Researcher: What is the target, and where does the binder sit?

Modeller: It is a Bacillota protein containing a HicB-like antitoxin domain. The binder, a nanobody, covers strands, loops and neighbouring helices. All structures and binding outcomes here are computed predictions, not measurements.

Researcher: The target sequence is: MQKLFYPAIFHKAEEGGFWITFPDIPECMTQGDDMQQSYEMAVEALGLALASREEEKQEIPAPSEPCKFKVSDDEFCVVIEFDMLAYKKRTNSKAVKKTLSIPEWLNEEASALGINFSQVLQEALMQKVGIK

The starting nanobody, numbered sequentially rather than by an antibody scheme, is: QVQLQESGGGLVQAGGSLRLSCKASGILVRDFDMTWYRQAPGKERELVALIFSNGKIYTVDSVKGRFTISRDNVQNTVYLEMNNLKPEDTAVYYCNAKNIGLRLMYWGQGTQVTVSS

This is the structural model for those sequences.
């Protein structure tokens, strides 16, 4: 299976930025605060949706032709490239447990806010090693 | 183990109202993009409404003004309030939870909504 090209519909949000849907893949949606982040999130959302379908042995839909979609004035179509092998290579990571210590006051404040510690740690580490 | 459990579906007359619930366990709904989808017999699944982890809400035009998505982070539950129901709203409604950064996505089992004319 080689490269596929799925149309995405970028919807302008009232508060700025975009939310993104994929006509061929109903579960595939995301948002971004500007064009660059929106495109990056569309690429990641598409990869998640298709990799999840493959893992669950579900059908990978054939991409629709981009020019057959009618869009309103606040929407536009963007074609998103997808390569399952490339996606798997860059996202193939195994989760590991790390036992860490943080100040008690920080633990209490973060827990009261319902913060996901693993998510925050992973995002921070990705930034430190230069992965966005 | 992660579960999304929908409830609140049923049979209702046109013009009526229903409130769907999606109770999550194994995740916090505040950390996920939560979406309601529906699928009518012989049709493709379609997005109905979504609430992103940051609280932004989007509703499709066909149900805008009639359906409202909300979440309760304390009860760890997402709701879809459906008012002025029409026969074309008849479908199985599914809850979906997605976190793109963590590469996680989960589906509920669905709940049937039937609107009689």
């Amino acid at each position: 299976m080689q490269k596929l090209f799925y149309p995405a519909i970028f919807h302008k949000a009232e508060e700025g930025g975009f939310w993104i849907t994929f006509p061929d893949i109903p579960e595939c949606m995301t948002q971004g605060d500007d064009m660059q982040q929106s495109y990056e999130m569309a690429v990641e959302a598409l990869g998640l949706a298709l990799a999840s379908r493959e893992e669950e042995k579900q059908e990978i839909p054939a991409p629709s032709e981009p020019c057959k979609f009618k869009v309103s004035d606040d929407e536009f179509c963007v074609v998103i490239e997808f390569d399952m092998l490339a996606y798997k290579k860059r996202t193939n990571s195994k989760a590991v447990k790390k036992t860490l210590s943080i100040p008690e006051w920080l633990n209490e404040e973060a827990s009261a806010l319902g913060i996901n510690f693993s998510q925050v740690l992973q995002e921070a580490l990705m930034q430190k090693v230069g992965i966005k | 183990q992660v579960q999304l459990q929908e409830s609140g579906g049923g049979l209702v007359q046109a013009g009526g109202s229903l409130r769907l619930s999606c109770k999550a366990s194994g995740i916090l709904v505040r950390d996920f993009d939560m979406t309601w989808y529906r699928q009518a017999p012989g049709k493709e699944r379609e997005l109905v409404a979504l609430i992103f982890s940051n609280g932004k809400i989007y509703t499709v035009d066909s149900v805008k003004g009639r359906f409202t998505i909300s979440r309760d982070n304390v009860q760890n539950t997402v709701y879809l309030e459906m008012n002025n129901l029409k026969p074309e709203d008849t479908a199985v409604y599914y809850c979906n939870a997605k976190n793109i950064g963590l590469r996680l996505m989960y589906w509920g089992q669905g709940t049937q909504v039937t609107v009689s004319s």

Binder Ile100, in CDR3, rests against target Met41, Glu44 and Ala45. What does phenylalanine in place of Ile100 do to the complex?

Modeller: It is predicted to weaken it. The ring reaches target Thr30 and Leu48 but leaves Glu44, and binder Asn54 loses its hydrogen bond to target Gln31. The bulk may unsettle the fit.

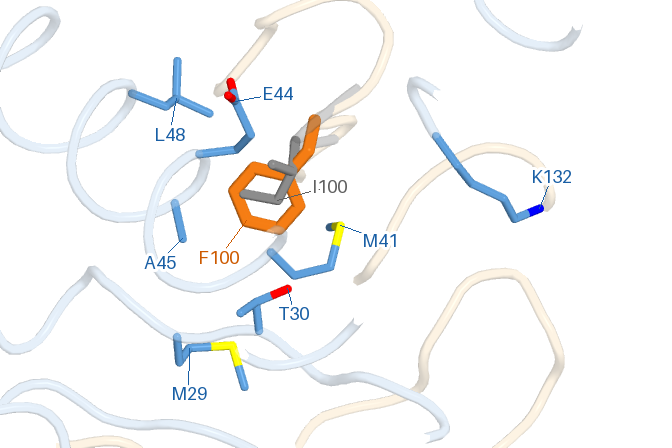
Phenylalanine (orange) in place of Ile100 (gray), with target residues including Thr30, Met41 and Leu48 (blue). In every panel, a dashed line is a polar contact in that particular model; the discussion ignores those that don't recur across predictions.

Researcher: Assume that phenylalanine comes with methionine in place of Asp31, a CDR1 residue without steady target contact. Is binding predicted to drop?

Modeller: Yes, sharply. No reliable pose emerges, so contacts cannot explain the drop.

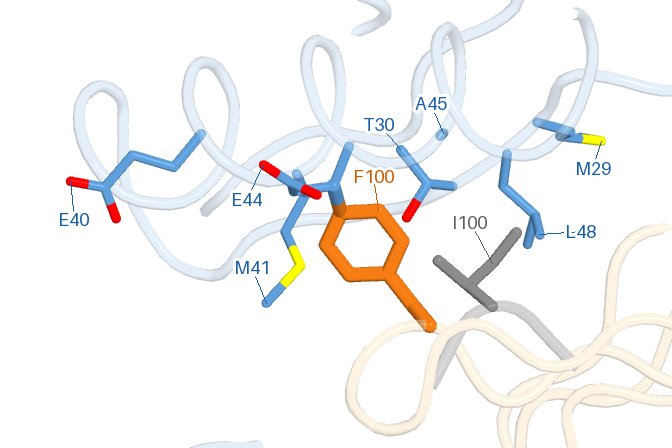
Phenylalanine in place of Ile100, with target Met41, Glu44 and Ala45.

Researcher: In CDR2, Asn54 hydrogen-bonds to target Gln31, and Lys56 forms salt bridges with target Glu15 and Asp33. What would you expect from aspartate in place of Asn54 plus arginine in place of Lys56?

Modeller: Probably stronger binding, so this variant becomes the baseline. Those contacts persist, and Arg56 adds a hydrogen bond to Gln31. Its broad charged tip may serve several partners, though neither mutation can be credited alone.

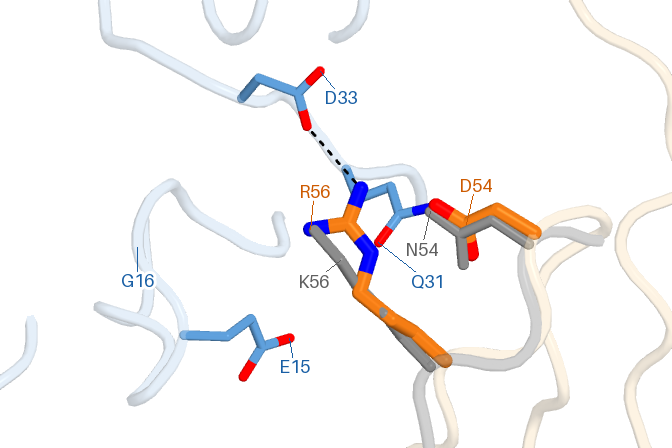
Aspartate in place of Asn54 and arginine in place of Lys56, with target Glu15, Gln31 and Asp33.

Researcher: Were the binder to carry tyrosine in place of Asp54, which bonds to target Gln31, how would it fare?

Modeller: Likely worse than the baseline. Tyrosine merely leans on Gln31, while binder Arg56 loses its bonds to target Gln31 and Asp33. The ring seems to disrupt this polar cluster.

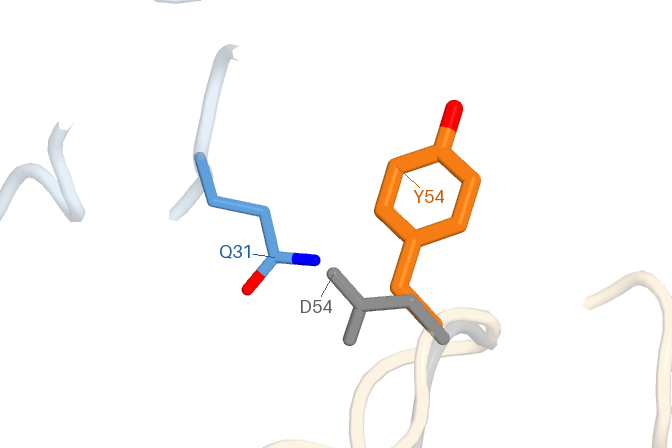
Tyrosine in place of Asp54 near target Gln31, with the old binder overlaid on the new pose.

Researcher: Binder Phe52 lies against target Thr30 and Gln31; binder Arg103 touches target Thr91, near the like-charged Arg90. Does leucine in place of Phe52, with lysine in place of Arg103, strengthen or weaken binding?

Modeller: It is predicted to weaken it greatly. Lysine keeps Thr91, but leucine misses Thr30, and binder Asp54 loses its Gln31 bond. Poorer strand packing may contribute, although this variant cannot separate the mutations.

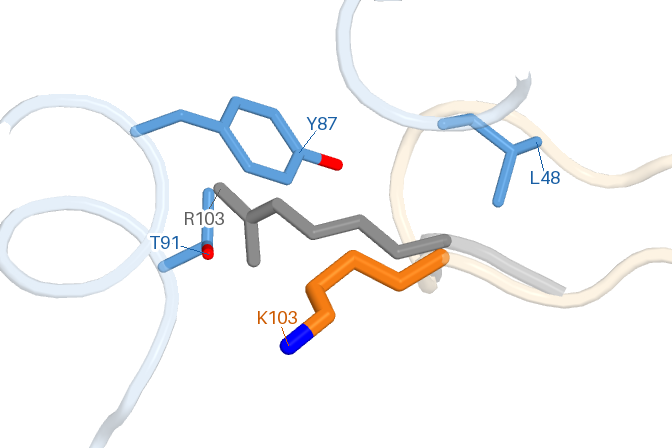
Lysine in place of Arg103 near target Tyr87 and Thr91, with the old binder overlaid.

Researcher: Binder Tyr58 contacts target Trp19 and Met29. Does leucine in place of Tyr58 cost us anything?

Modeller: No, predicted binding holds, and the baseline stays. Leucine loses Met29 but still covers Trp19, which may suffice.

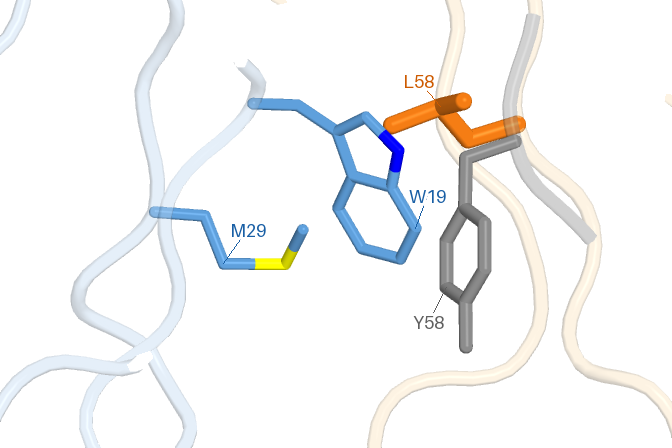
Leucine in place of Tyr58, with target Trp19 and Met29.

Researcher: In CDR3, Lys98 hydrogen-bonds to the target's Glu27 backbone and touches its Leu48. What does glycine in place of Lys98 do to the complex?

Modeller: It weakens it in the prediction. Both contacts vanish, although binder Met105 gains target Ala49. Removing the side chain probably leaves a gap and may loosen the loop.

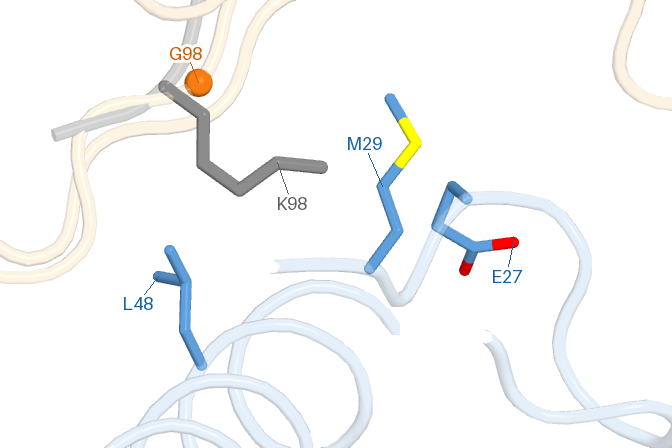
Glycine in place of Lys98, with target Glu27, Met29 and Leu48.

Researcher: Assume histidine in place of Ile100, which now touches target Thr30, Met41, Glu44 and Ala45. Is binding predicted to drop?

Modeller: Yes. Histidine bonds to the target's Met29 backbone and reaches Leu48, but leaves Met41 and Glu44. As with phenylalanine, a flat ring seems to suit this helix less than a branched aliphatic chain.

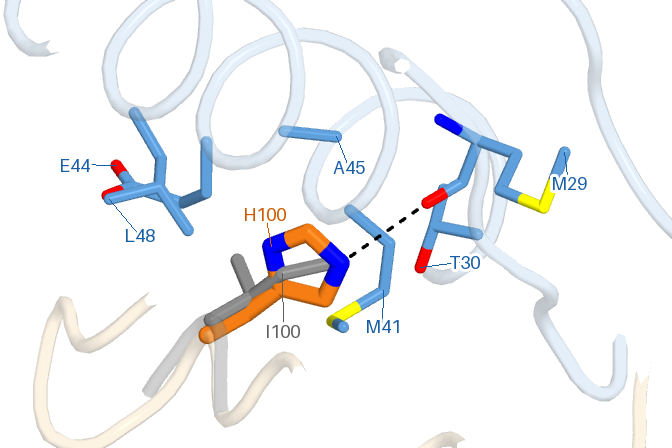
Histidine in place of Ile100, with target Met29, Met41, Glu44 and Leu48.

Researcher: What would you expect from methionine in place of Phe52, the ring over target Thr30 and Gln31?

Modeller: Probably weaker binding. Only the Gln31 contact remains, suggesting that a flexible chain covers this strand less well than a broad ring.

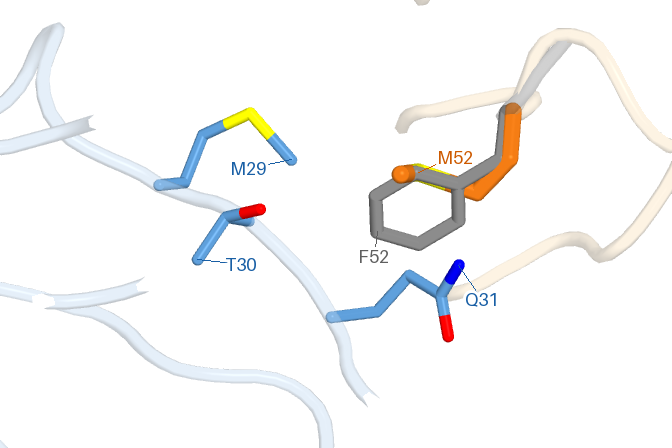
Methionine in place of Phe52 near target Met29, Thr30 and Gln31, with the old binder overlaid.

Researcher: With threonine in place of Phe52 at that same patch, how would the binder fare?

Modeller: Likely worse than the baseline. Threonine touches target Trp19 instead. Binder Asp54 loses its bond to target Gln31, and binder Arg56 its salt bridge to target Glu15, so the ring may also help position its neighbours.

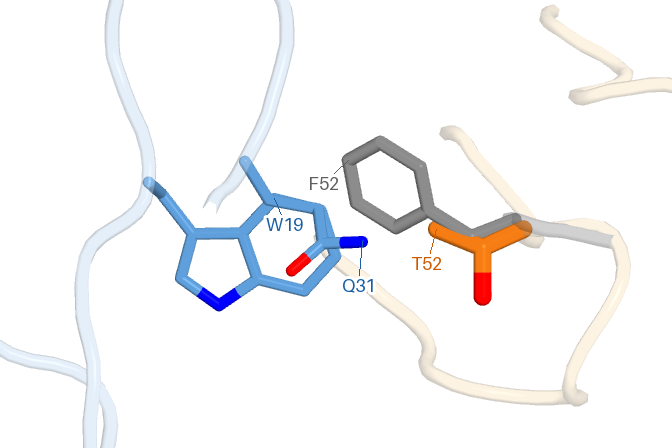
Threonine in place of Phe52 near target Trp19 and Gln31, with the old binder overlaid.

Researcher: In CDR2, Leu50 touches target Met29. Is tyrosine in place of Leu50 predicted to strengthen or weaken binding?

Modeller: To weaken it. Tyrosine keeps that contact, and both it and binder Lys98 gain hydrogen bonds to the Met29 backbone. These added contacts do not explain the loss.

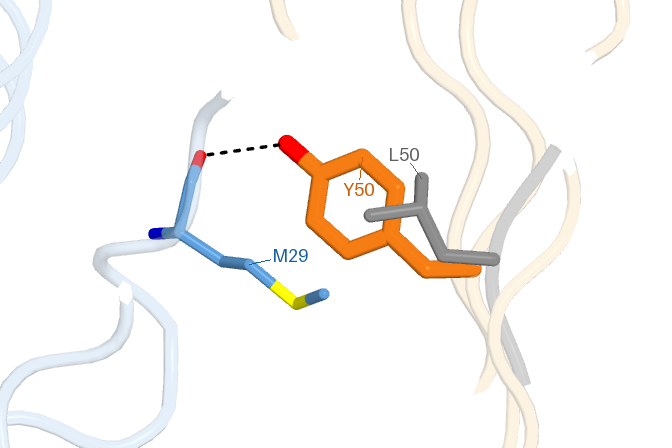
Tyrosine in place of Leu50, with target Met29.

Researcher: Does glutamine in place of Lys98, the partner of target Glu27 and Leu48, cost us anything?

Modeller: No, predicted binding improves, and Gln98 joins the baseline. It nestles against target Met29 and bonds to its backbone. Binder Met105 gains target Ala49, while framework Tyr37 loses its bond to target Glu27. A neutral amide may be easier to bury than lysine's charge, while offering contacts that glycine cannot.

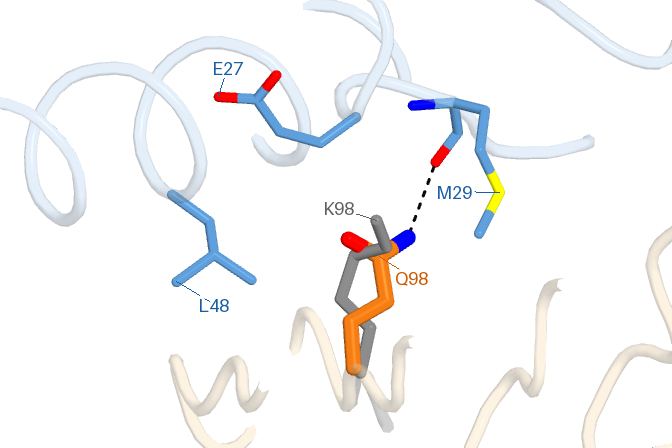
Glutamine in place of Lys98, with target Glu27, Met29 and Leu48.

Researcher: Binder Arg56 engages target Glu15, Gln31 and Asp33, whereas binder Asn99 only grazes target Leu48. What does asparagine in place of Arg56, with serine in place of Asn99, do to the complex?

Modeller: It is expected to weaken it. Serine still grazes Leu48, and Asn56 keeps only the Gln31 hydrogen bond. Losing the Asp33 salt bridge may outweigh a new one between binder Arg103 and target Glu44, but either mutation could contribute.

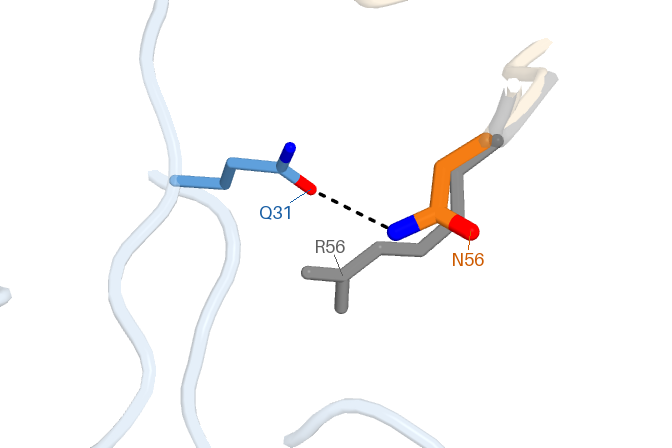
Asparagine in place of Arg56 near target Gln31, with the old binder overlaid.

Researcher: Assume histidine in place of Asn99, at that faint contact with target Leu48. Is binding predicted to drop?

Modeller: No, it is predicted to stay level, leaving the baseline unchanged. Histidine hydrogen-bonds to target Glu123, but binder Asp31 also approaches that negative charge, perhaps cancelling the benefit.

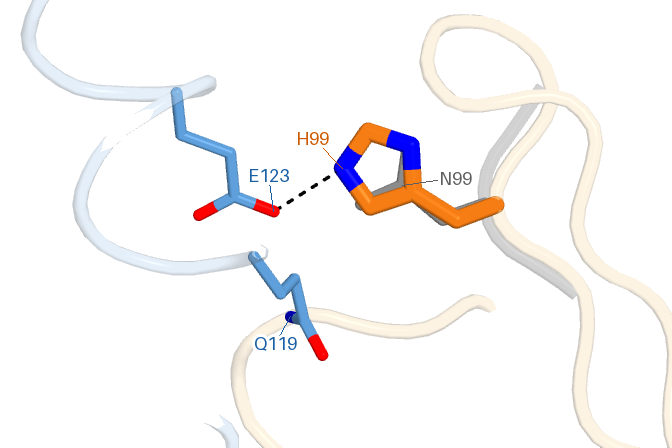
Histidine in place of Asn99 near target Gln119 and Glu123, with the old binder overlaid.

Researcher: Binder Tyr58 now touches target Ala13 and Trp19 and hydrogen-bonds to Glu15. What would you expect from lysine in place of Tyr58?

Modeller: Probably little change, so tyrosine stays. Lysine retains only Trp19. As with leucine, a stretch of hydrocarbon against that ring seems enough.

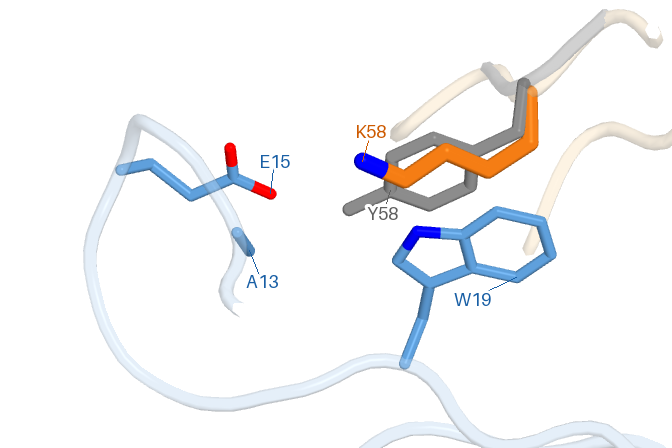
Lysine in place of Tyr58 near target Ala13, Glu15 and Trp19, with the old binder overlaid.

Researcher: In CDR2, Ile57 makes no lasting target contact. How would a variant with arginine in place of Ile57 fare?

Modeller: Likely better, and it becomes the baseline. Arginine makes no lasting contact either. Binder Gln98 moves its backbone bond from target Met29 to Glu27, and binder Tyr37 regains its own bond there. The effect may be indirect; the contacts do not settle why.

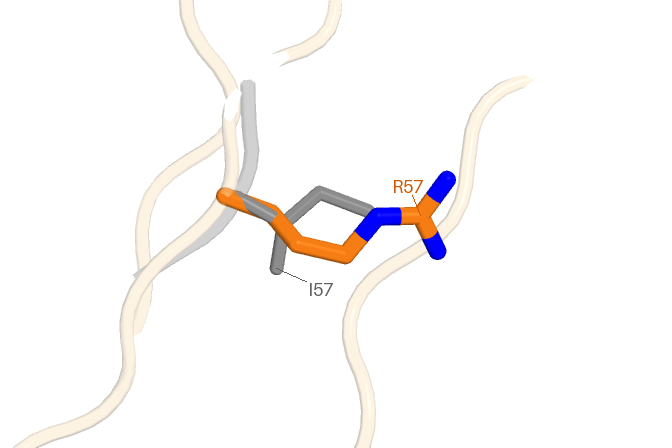
Arginine in place of Ile57, with no target residue close enough to draw.

Researcher: Binder Phe52 now spans target Met29, Thr30 and Gln31. Is leucine in place of Phe52, alone, predicted to strengthen or weaken binding?

Modeller: To weaken it. Leucine reaches only Gln31, and binder Asp54 and Gln98 lose their hydrogen bonds to the target. As with methionine and threonine, reduced strand coverage is the likely cause.

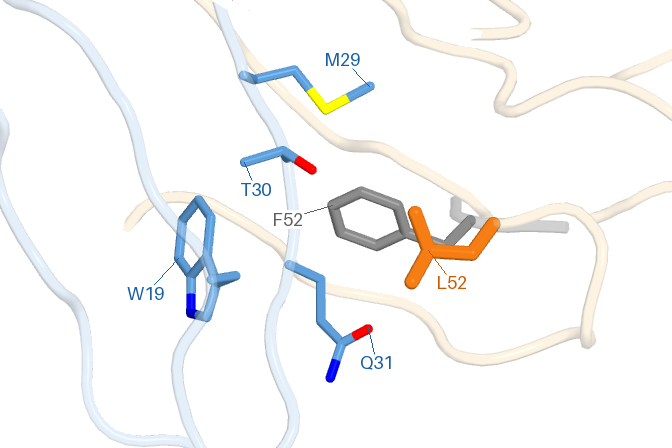
Leucine in place of Phe52, with target Trp19, Met29, Thr30 and Gln31.

Researcher: Which design is best overall?

Modeller: The one carrying Asp54, Arg56, Arg57 and Gln98. It is predicted to bind far better than the start, with a confidently modelled interface.

Its sequence is: QVQLQESGGGLVQAGGSLRLSCKASGILVRDFDMTWYRQAPGKERELVALIFSDGRRYTVDSVKGRFTISRDNVQNTVYLEMNNLKPEDTAVYYCNAQNIGLRLMYWGQGTQVTVSS

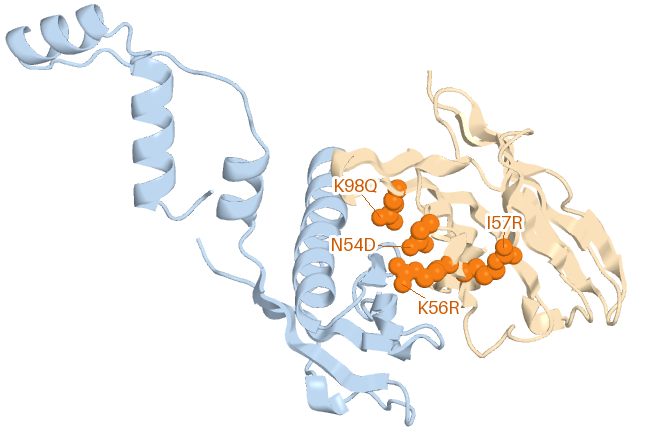
The final complex, with the target pale blue, the binder pale orange and the changed side chains as orange spheres.

Researcher: What does this target want from a binder?

Modeller: The predictions favor aromatic Phe52 across the target's Met29 to Gln31 strand, and branched, nonpolar Ile100 against its Met41 to Ala45 helix. They favor Asp54 and Arg56 together around target Gln31 and Asp33, and neutral, polar Gln98 beside target Glu27 and Met29. Framework Tyr37 and Trp107 hold the target's Glu27 loop, though no variant tests them. Binder Arg57 helps for unclear reasons, while position 58 tolerates other side chains that reach target Trp19.

On the binder, the predictions argue against smaller, nonaromatic residues at 52, rings at 100, tyrosine at 50 or 54, and glycine at 98. Extra hydrogen bonds alone do not ensure better predicted binding.